User: The target is a VRR-NUC domain-containing protein, and the site is a helix with its neighboring loops and strand. The binder is an antibody Fv.

Target: MREKQVEQALVKAVKARGGICPKFVSPGLSGVPDRLVLMPNRKMGFVEVKAPGKKPRALQLYRMKQLTDLGFKCFVLDEVEQIPALIEKIGGGDV

Starting Fv: VH: EVQLVQSGAEVKKPGASVKVSCKASGYTFTDYVMHWVRQAPGQGLEWIGGIDPEERKAYYRRKFQGRVTMTADTSTSTVYMELSSLRSEDTAVYYCARDDIIIENLSPFLPYWGQGTLVTVSS VL: DVQVTQSPSSLSASVGDRVTITCRSSQSLLDSNGANSLSWYLHKPGKAPQLLIYDASTRASGVPDRFSGSGSGTDFTLTISSLQPEDFATYYCLQDRPMGKTFGQGTKVEIK

Predicted starting complex, target first:
């Protein structure tokens, strides 16, 4: 319920900045982050959306760490106020 | 205040099994992974595995796969570690430890530890 | 598997000495989010391990400021700026992944 508000705000903010924010679903790989944030110029990040104050479960943390070890950016989003900085970190990446 | 209280010392014979408990209080039990770490006499710390008490899913270091079982009882906020086919080299102090993570960069750490449980395996 | 190696294995020191312990990882611990997933622990006989430093350099709550951590990637250092009587212990670094943790072999700090 509160998580849905945070998720909807993310999708809206990404769209407003020229990106898309599809759900990420992987039946063969448990614990993947909820959302992809895809921005212009091949910028992207994985986002796990949580209700305010909630932490990712152990398998979700494992998957996010696995992704960051491979060089992909991952974020936990539990407050709407975090969204502008999150998108900047995704689009602020060099190379 | 976070507290992790473990069961008392055990003496076992080779080939037996031991089940150590760790009762948690002072936080939401299902929000954090509980890890098990041991130290044999004269040796360093060794990670055994961990359990997600919400999903009741456990993950073990390969060395212990097949001999260790971790379980969680959410009604008593207690995790258990059972080690089977005991050998003399399994003599150690066994610790439970609760994880935490830095949300901003996902760096994990172990801020809270139980008092330890001595398991002695001797003939 | 990631291996971590501490140096030295033991040392003798006096109260007031500056102590430096190193930890080297077989793989870089720096990830794309900027985390160095390495932490430092103090362990005394008969006591539970105590967290000192996490994310390579962040001091845990309640840990005195004489303890500091530094380094990134593969090379990390724990420094005790002025050793106190309560600091004689064994110190461990930990390569800390949610599902795959590796401790260093430990560094024993003894009274000279």
């Amino acid at each position: 319920m509160r998580e849905k508000q945070v998720e909807q705000a993310l999708v809206k903010a990404v769209k407003a900045r020229g990106g898309i924010c599809p759900k990420f679903v992987s039946p063969g790989l448990s614990g993947v982050p909820d959302r992809l944030v895809l921005m212009p110029n091949r910028k992207m990040g994985f986002v796990e959306v949580k209700a305010p104050g909630k932490k990712p479960r152990a398998l979700q943390l494992y998957r996010m760490k696995q992704l960051t070890d491979l060089g992909f950016k991952c974020f936990v989003l539990d407050e709407v106020e975090q969204i502008p900085a999150l998108i900047e970190k995704i689009g602020g990446g060099d190379v | 205040e976070v507290q992790l209280v473990q069961s008392g010392a055990e003496v076992k014979k080779p080939g037996a099994s031991v089940k150590v408990s760790c009762k948690a209080s002072g936080y939401t039990f299902t929000d954090y992974v509980m890890h098990w770490v041991r130290q044999a006499p004269g040796q360093g710390l060794e990670w055994i595995g961990g359990i997600d008490p919400e999903e009741r899913k456990a993950y073990y270091r390969r060395k212990f796969q097949g001999r260790v079982t971790m379980t969680a009882d959410t009604s008593t906020s207690t995790v258990y570690m059972e080690l089977s086919s005991l050998r003399s080299e399994d003599t150690a102090v066994y610790y439970c430890a609760r994880d935490d993570i830095i949300i901003e960069n996902l760096s994990p750490f172990l801020p809270y530890w139980g008092q330890g449980t001595l398991v002695t395996v001797s003939s | 598997d990631v291996q971590v190696t501490q140096s030295p294995s033991s040392l003798s020191a006096s109260v007031g000495d500056r102590v430096t312990i190193t930890c080297r990882s077989s793989q870089s611990l720096l990830d794309s989010n900027g985390a160095n997933s390495l932490s430092w622990y103090l362990h005394k006989p008969g006591k539970a391990p105590q967290l000192l430093i996490y994310d390579a350099s962040t001091r845990a709550s309640g840990v005195p400021d004489r303890f500091s951590g530094s380094g990134s990637g593969t090379d990390f250092t724990l420094t005790i700026s002025s050793l106190q009587p309560e600091d004689f212990a064994t110190y461990y670094c930990l390569q800390d992944r949610p599902m795959g943790k590796t401790f260093g072999q430990g560094t024993k700090v003894e009274i000279k």

How should I read the comparisons?

Expert: All structures and binding changes here come from computation, not measurement. Numbering is sequential along each chain. Binder residues carry VH or VL, and unlabelled residues are the target's. The baseline is the best design so far.

User: What do VH Val33Trp and VH Ile101Phe do?

Expert: Predicted affinity rises, making this the baseline. VH position 33 trades contact with Ala58 for Tyr62, while VH Phe101 keeps Leu61 and adds Tyr62 and Lys65. VH His35 and VH Asp99 gain hydrogen bonds to Tyr62. Together, the aromatic rings probably cover the helix more fully.

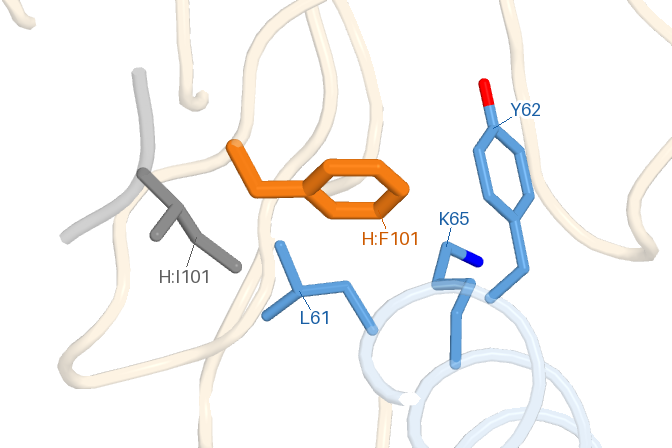
VH Ile101Phe, old side chain gray and new orange, with target Leu61, Tyr62 and Lys65 in blue. These views use one predicted model apiece and draw its polar contacts as dashes; only those that persist from model to model count as bonds in the text.

User: And VH Ile103Gln with VL Ser32Ile?

Expert: That design scores below the baseline. VH Ile103 rests against hydrophobic Leu61 and Val76, whereas polar glutamine only grazes Lys55 and Val76. VL Ile32 touches more of the target but loses serine's hydrogen bond to the Phe72 backbone.

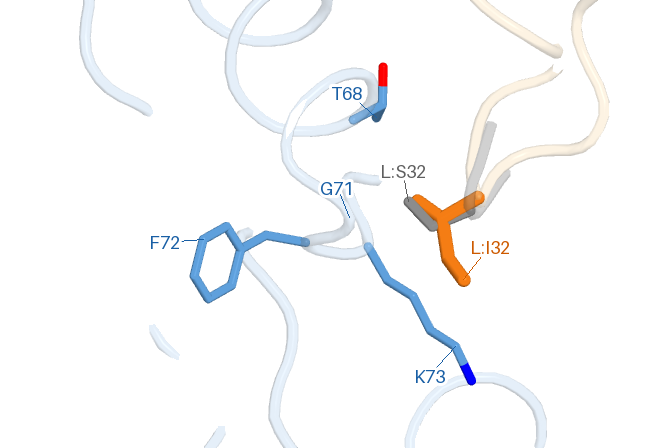
VL Ser32Ile with target Thr68, Gly71, Phe72 and Lys73.

User: How about VH Glu55Asp and VL Asp96Gly?

Expert: The calculation disfavors them. VH position 55 loses its salt bridge to Arg57, presumably because aspartate has less reach. VL Gly96 gives up a faint contact with Lys65.

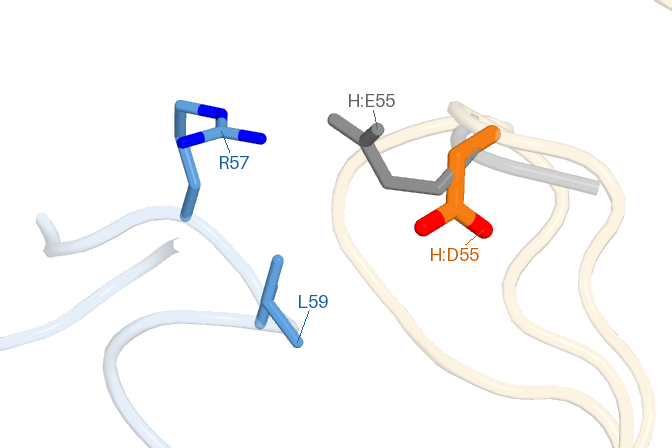
VH Glu55Asp with target Arg57 and Leu59.

User: What happens with VH Glu54Lys and VL Met99Asp?

Expert: They are predicted to be neutral, so the baseline stays. VH Lys54 puts a positive charge by Arg57 in place of a salt bridge, and VL Asp99 drops marginal contacts. The bridges from VH Glu55 to Arg57 and VL Arg97 to Asp69 also vanish. The contacts do not explain this tolerance.

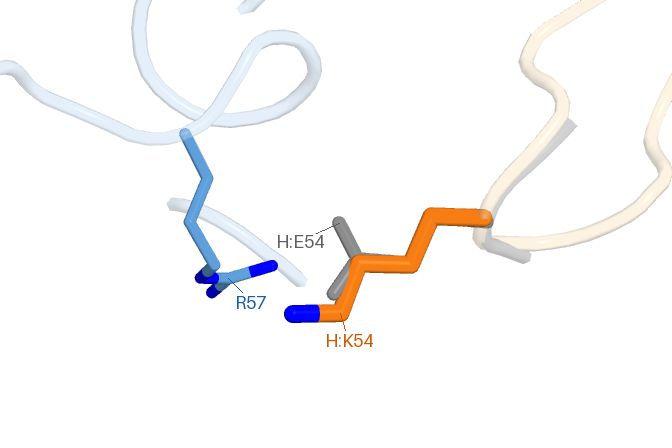
VH Glu54Lys with target Arg57.

User: What about VL Ser32Val, VL Asn33Thr and VL Ser37Arg?

Expert: Predicted affinity falls sharply. The original residues hydrogen-bond to the Phe72 backbone, the Cys74 backbone and Lys65, respectively. The new complex cannot be modelled reliably, so disruption of those bonds is only an inference.

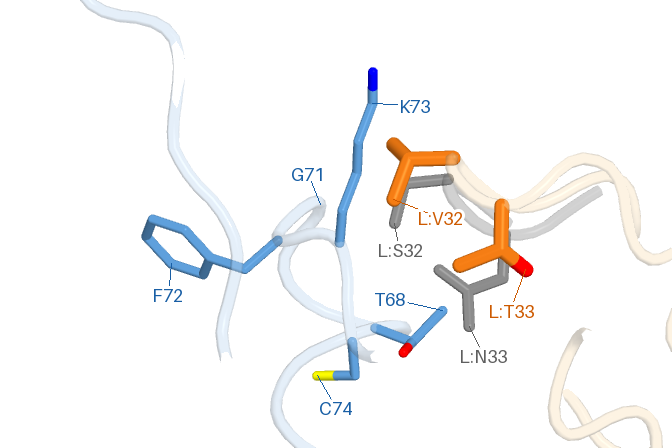
VL Ser32Val and VL Asn33Thr with target Thr68, Phe72 and Cys74.

User: And VH Pro108Leu with VL Ser32Gly?

Expert: This design scores above the baseline and replaces it. VH position 108 moves its contact from Lys65 to Tyr62. VL Gly32 exchanges serine's bond to Phe72 for a backbone-to-backbone hydrogen bond with Thr68, and VL Ser37 gains a bond to Asp69. Glycine may let the loop settle against the helix end.

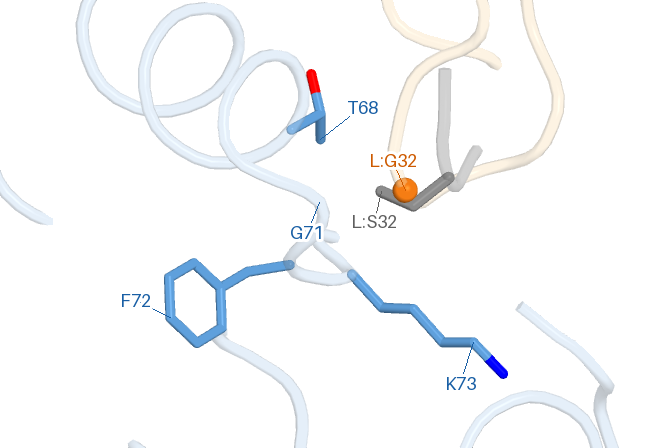
VL Ser32Gly with target Thr68, Gly71, Phe72 and Lys73.

User: How do VH Lys57Val and VL Pro98Val fare?

Expert: Predicted affinity hardly moves, and neither is kept. VH position 57 has no stable contact either way. VL Val98 adds Gln66 and a backbone hydrogen bond to Asp69, perhaps offset by losses elsewhere, including the VL Arg97 salt bridge.

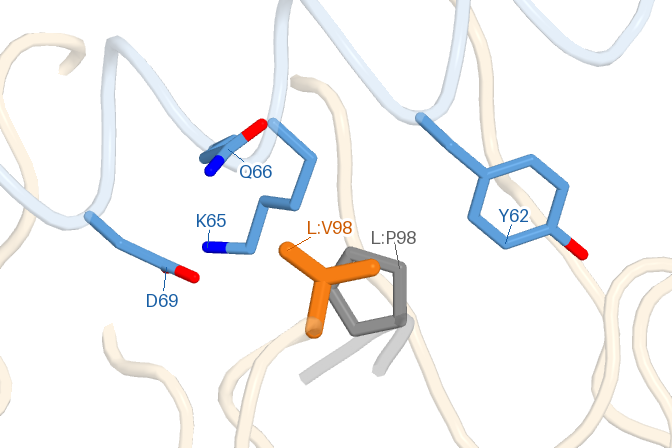
VL Pro98Val with target Tyr62, Lys65, Gln66 and Asp69.

User: What of VH Asp52Val, VH Leu106Tyr and VL Asn33Met?

Expert: The combination is predicted to be deleterious. All three touch more of the target, with VH Tyr106 hydrogen-bonding to the backbone from Cys74 to Val76. However, the binder shifts, VL Met33 loses the bond to Cys74, VH Glu55 leaves Arg57, and VH Asp99 leaves Tyr62. Broader contact apparently fails to repay those losses.

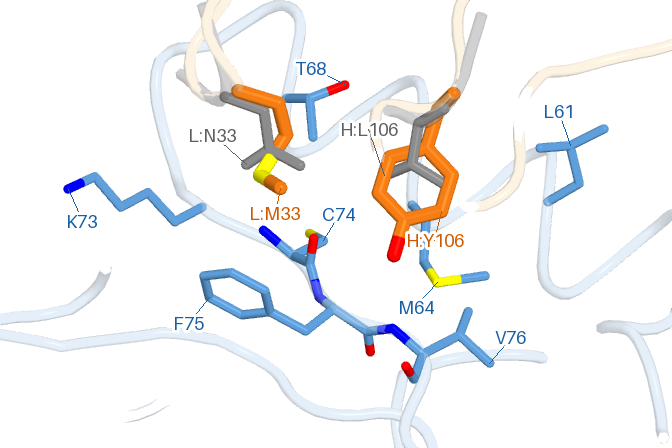
VH Leu106Tyr and VL Asn33Met with target Met64, Thr68 and Lys73 through Val76.

User: And VH Asp99Trp with VH Leu106Glu?

Expert: They score far below the baseline, and no dependable binding geometry emerges. Plausibly, tryptophan disrupts aspartate's hydrogen bond to Tyr62, while glutamate brings charge to Met64 and Cys74, where leucine makes nonpolar contact.

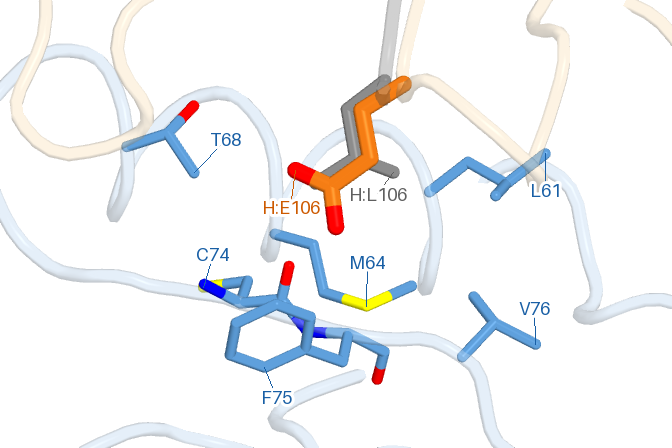
VH Leu106Glu, superimposed on the earlier pose, with target Leu61, Met64, Cys74 and Val76.

User: What do VL Thr58Ile, VL Pro98Val and VL Met99Pro give?

Expert: The calculation favors them, and all three join the baseline. VL Val98 leaves Tyr62, meets Gln66 and bonds through its backbone to Asp69. Hydrogen bonds involving backbone also appear from VL Asp96 to Lys65 and VL Arg97 to Asp69. VL Pro99 loses methionine's contact with Gln66, and VL position 58 still has no stable contact. Since the same valine appears in a neutral design, proline may help by shaping the loop, though nothing isolates it.

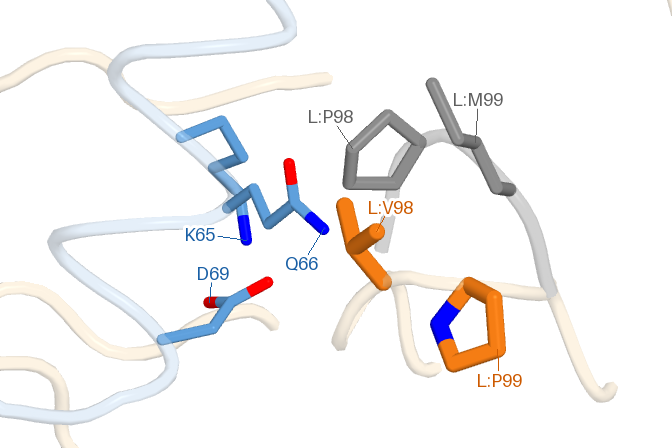
VL Pro98Val and VL Met99Pro, with the old binder superimposed on the new pose, beside target Lys65, Gln66 and Asp69.

User: How about VH Asp99Glu and VL Arg97Ser?

Expert: They score level with the baseline, which stands. VH Glu99 loses the bond to Tyr62, and VL Ser97 only brushes Asp69. New contacts from VH Trp33 to Ala58 and VH Tyr59 to Tyr62 may compensate.

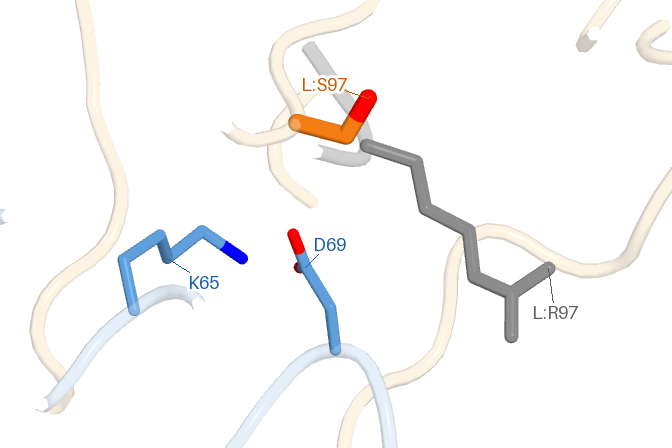
VL Arg97Ser with target Lys65 and Asp69.

User: And VH Asp31Pro with VH Glu55Arg?

Expert: A large fall in predicted affinity follows. VH position 31 is peripheral before and after. VH Arg55 keeps Leu59 but loses the Arg57 salt bridge and sits near Arg63. That bridge also disappears in a neutral design, so charge repulsion or proline's backbone constraint may matter more.

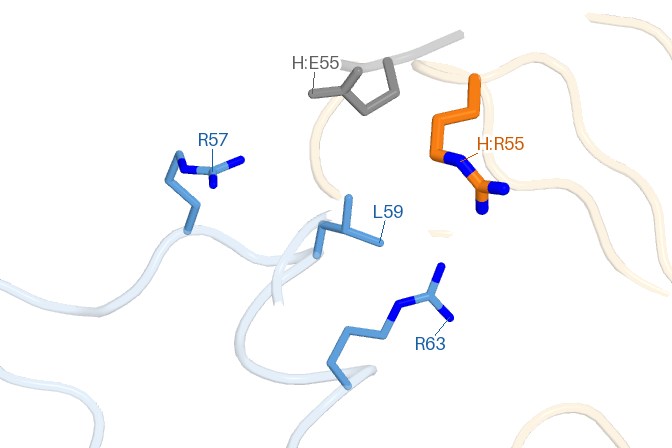
VH Glu55Arg with target Arg57, Leu59 and Arg63.

User: What happens with VH Phe101Pro and VL Arg97Lys?

Expert: The pair is disfavored by the calculation. VH Pro101 retains Leu61 but, lacking the aromatic ring, no longer covers Tyr62 and Lys65. VL Lys97 still touches Asp69 without arginine's hydrogen bond to its backbone.

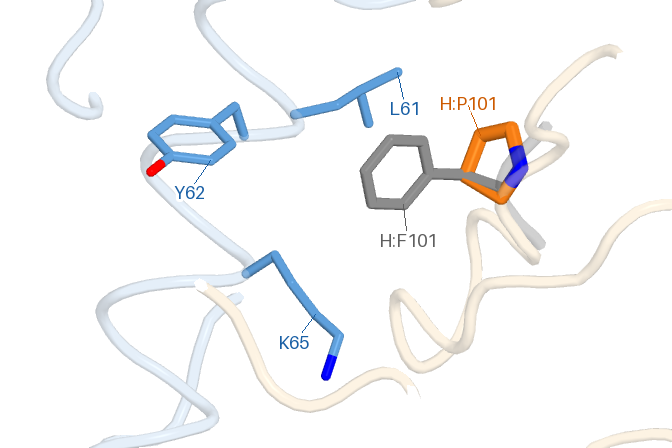
VH Phe101Pro with target Leu61, Tyr62 and Lys65.

User: What about VL Gly32Gln and VL Asn33Tyr?

Expert: These replacements are predicted to be strongly deleterious. The binder's placement becomes uncertain, but larger side chains may crowd a loop that otherwise bonds to the backbones of Thr68 and Cys74.

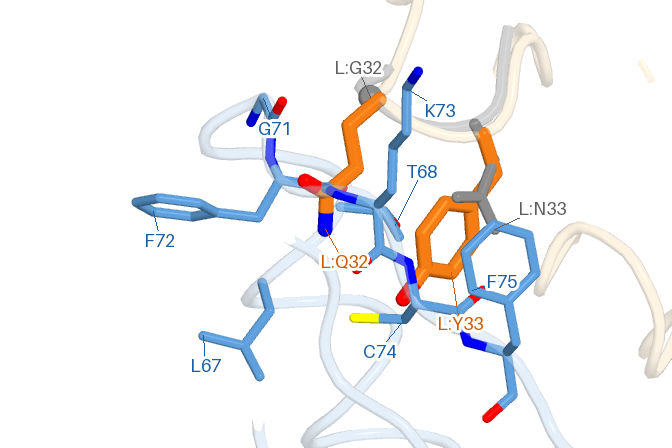
VL Gly32Gln and VL Asn33Tyr, superimposed on the earlier pose, with target Thr68 and Gly71 through Phe75.

User: And VH Asp99Phe with VL Gly32Tyr?

Expert: Predicted affinity falls steeply. VH Phe99 swaps the Tyr62 hydrogen bond for contact with Ala58 and Leu61, while VL Tyr32 swaps the Thr68 backbone bond for contact with Gly71. Added bulk seems a poor substitute for those polar interactions.

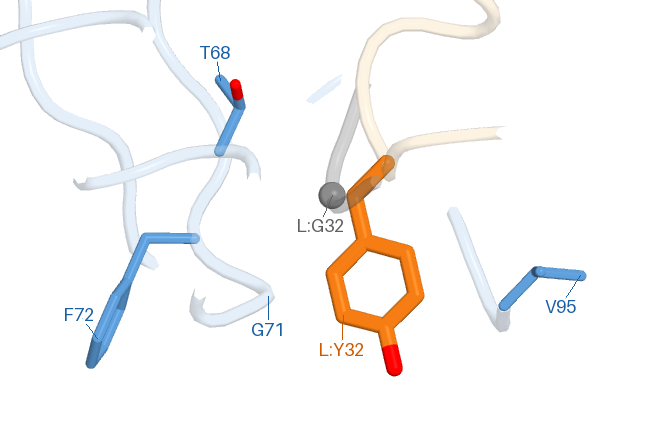
VL Gly32Tyr with target Thr68, Gly71, Phe72 and Val95.

User: Which design comes out best?

Expert: The one combining VH Val33Trp, Ile101Phe and Pro108Leu with VL Ser32Gly, Thr58Ile, Pro98Val and Met99Pro. It scores far above the start, with a confidently modelled interface.

Final Fv: VH: EVQLVQSGAEVKKPGASVKVSCKASGYTFTDYWMHWVRQAPGQGLEWIGGIDPEERKAYYRRKFQGRVTMTADTSTSTVYMELSSLRSEDTAVYYCARDDFIIENLSLFLPYWGQGTLVTVSS VL: DVQVTQSPSSLSASVGDRVTITCRSSQSLLDGNGANSLSWYLHKPGKAPQLLIYDASIRASGVPDRFSGSGSGTDFTLTISSLQPEDFATYYCLQDRVPGKTFGQGTKVEIK

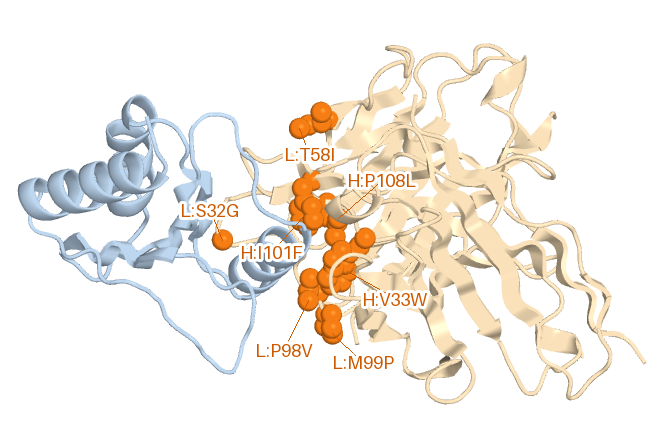
The final complex, target pale blue and binder pale orange, with side chains that differ from the start as orange spheres.

User: What does this target want from a binder?

Expert: Replacements come in groups, so individual preferences are inferred. The predictions favor surrounding Tyr62 with aromatic VH Trp33 and VH Phe101, aliphatic VH Leu108, and hydrogen-bonding VH His35 and VH Asp99. They favor hydrophobic VH Ile103 and VH Leu106 against Leu61, Met64, Cys74 and Val76, and VH Glu55 reaching Arg57. Around the helix end and strand, they favor backbone hydrogen bonding involving VL Gly32, VL Asn33 and VL Val98, with VL Pro99 alongside.

They argue against bulk at VL position 32, replacing VL Asn33, aromatics at VH position 99, proline at VH position 101, polar side chains at VH positions 103 and 106, and a shorter or positive side chain at VH position 55.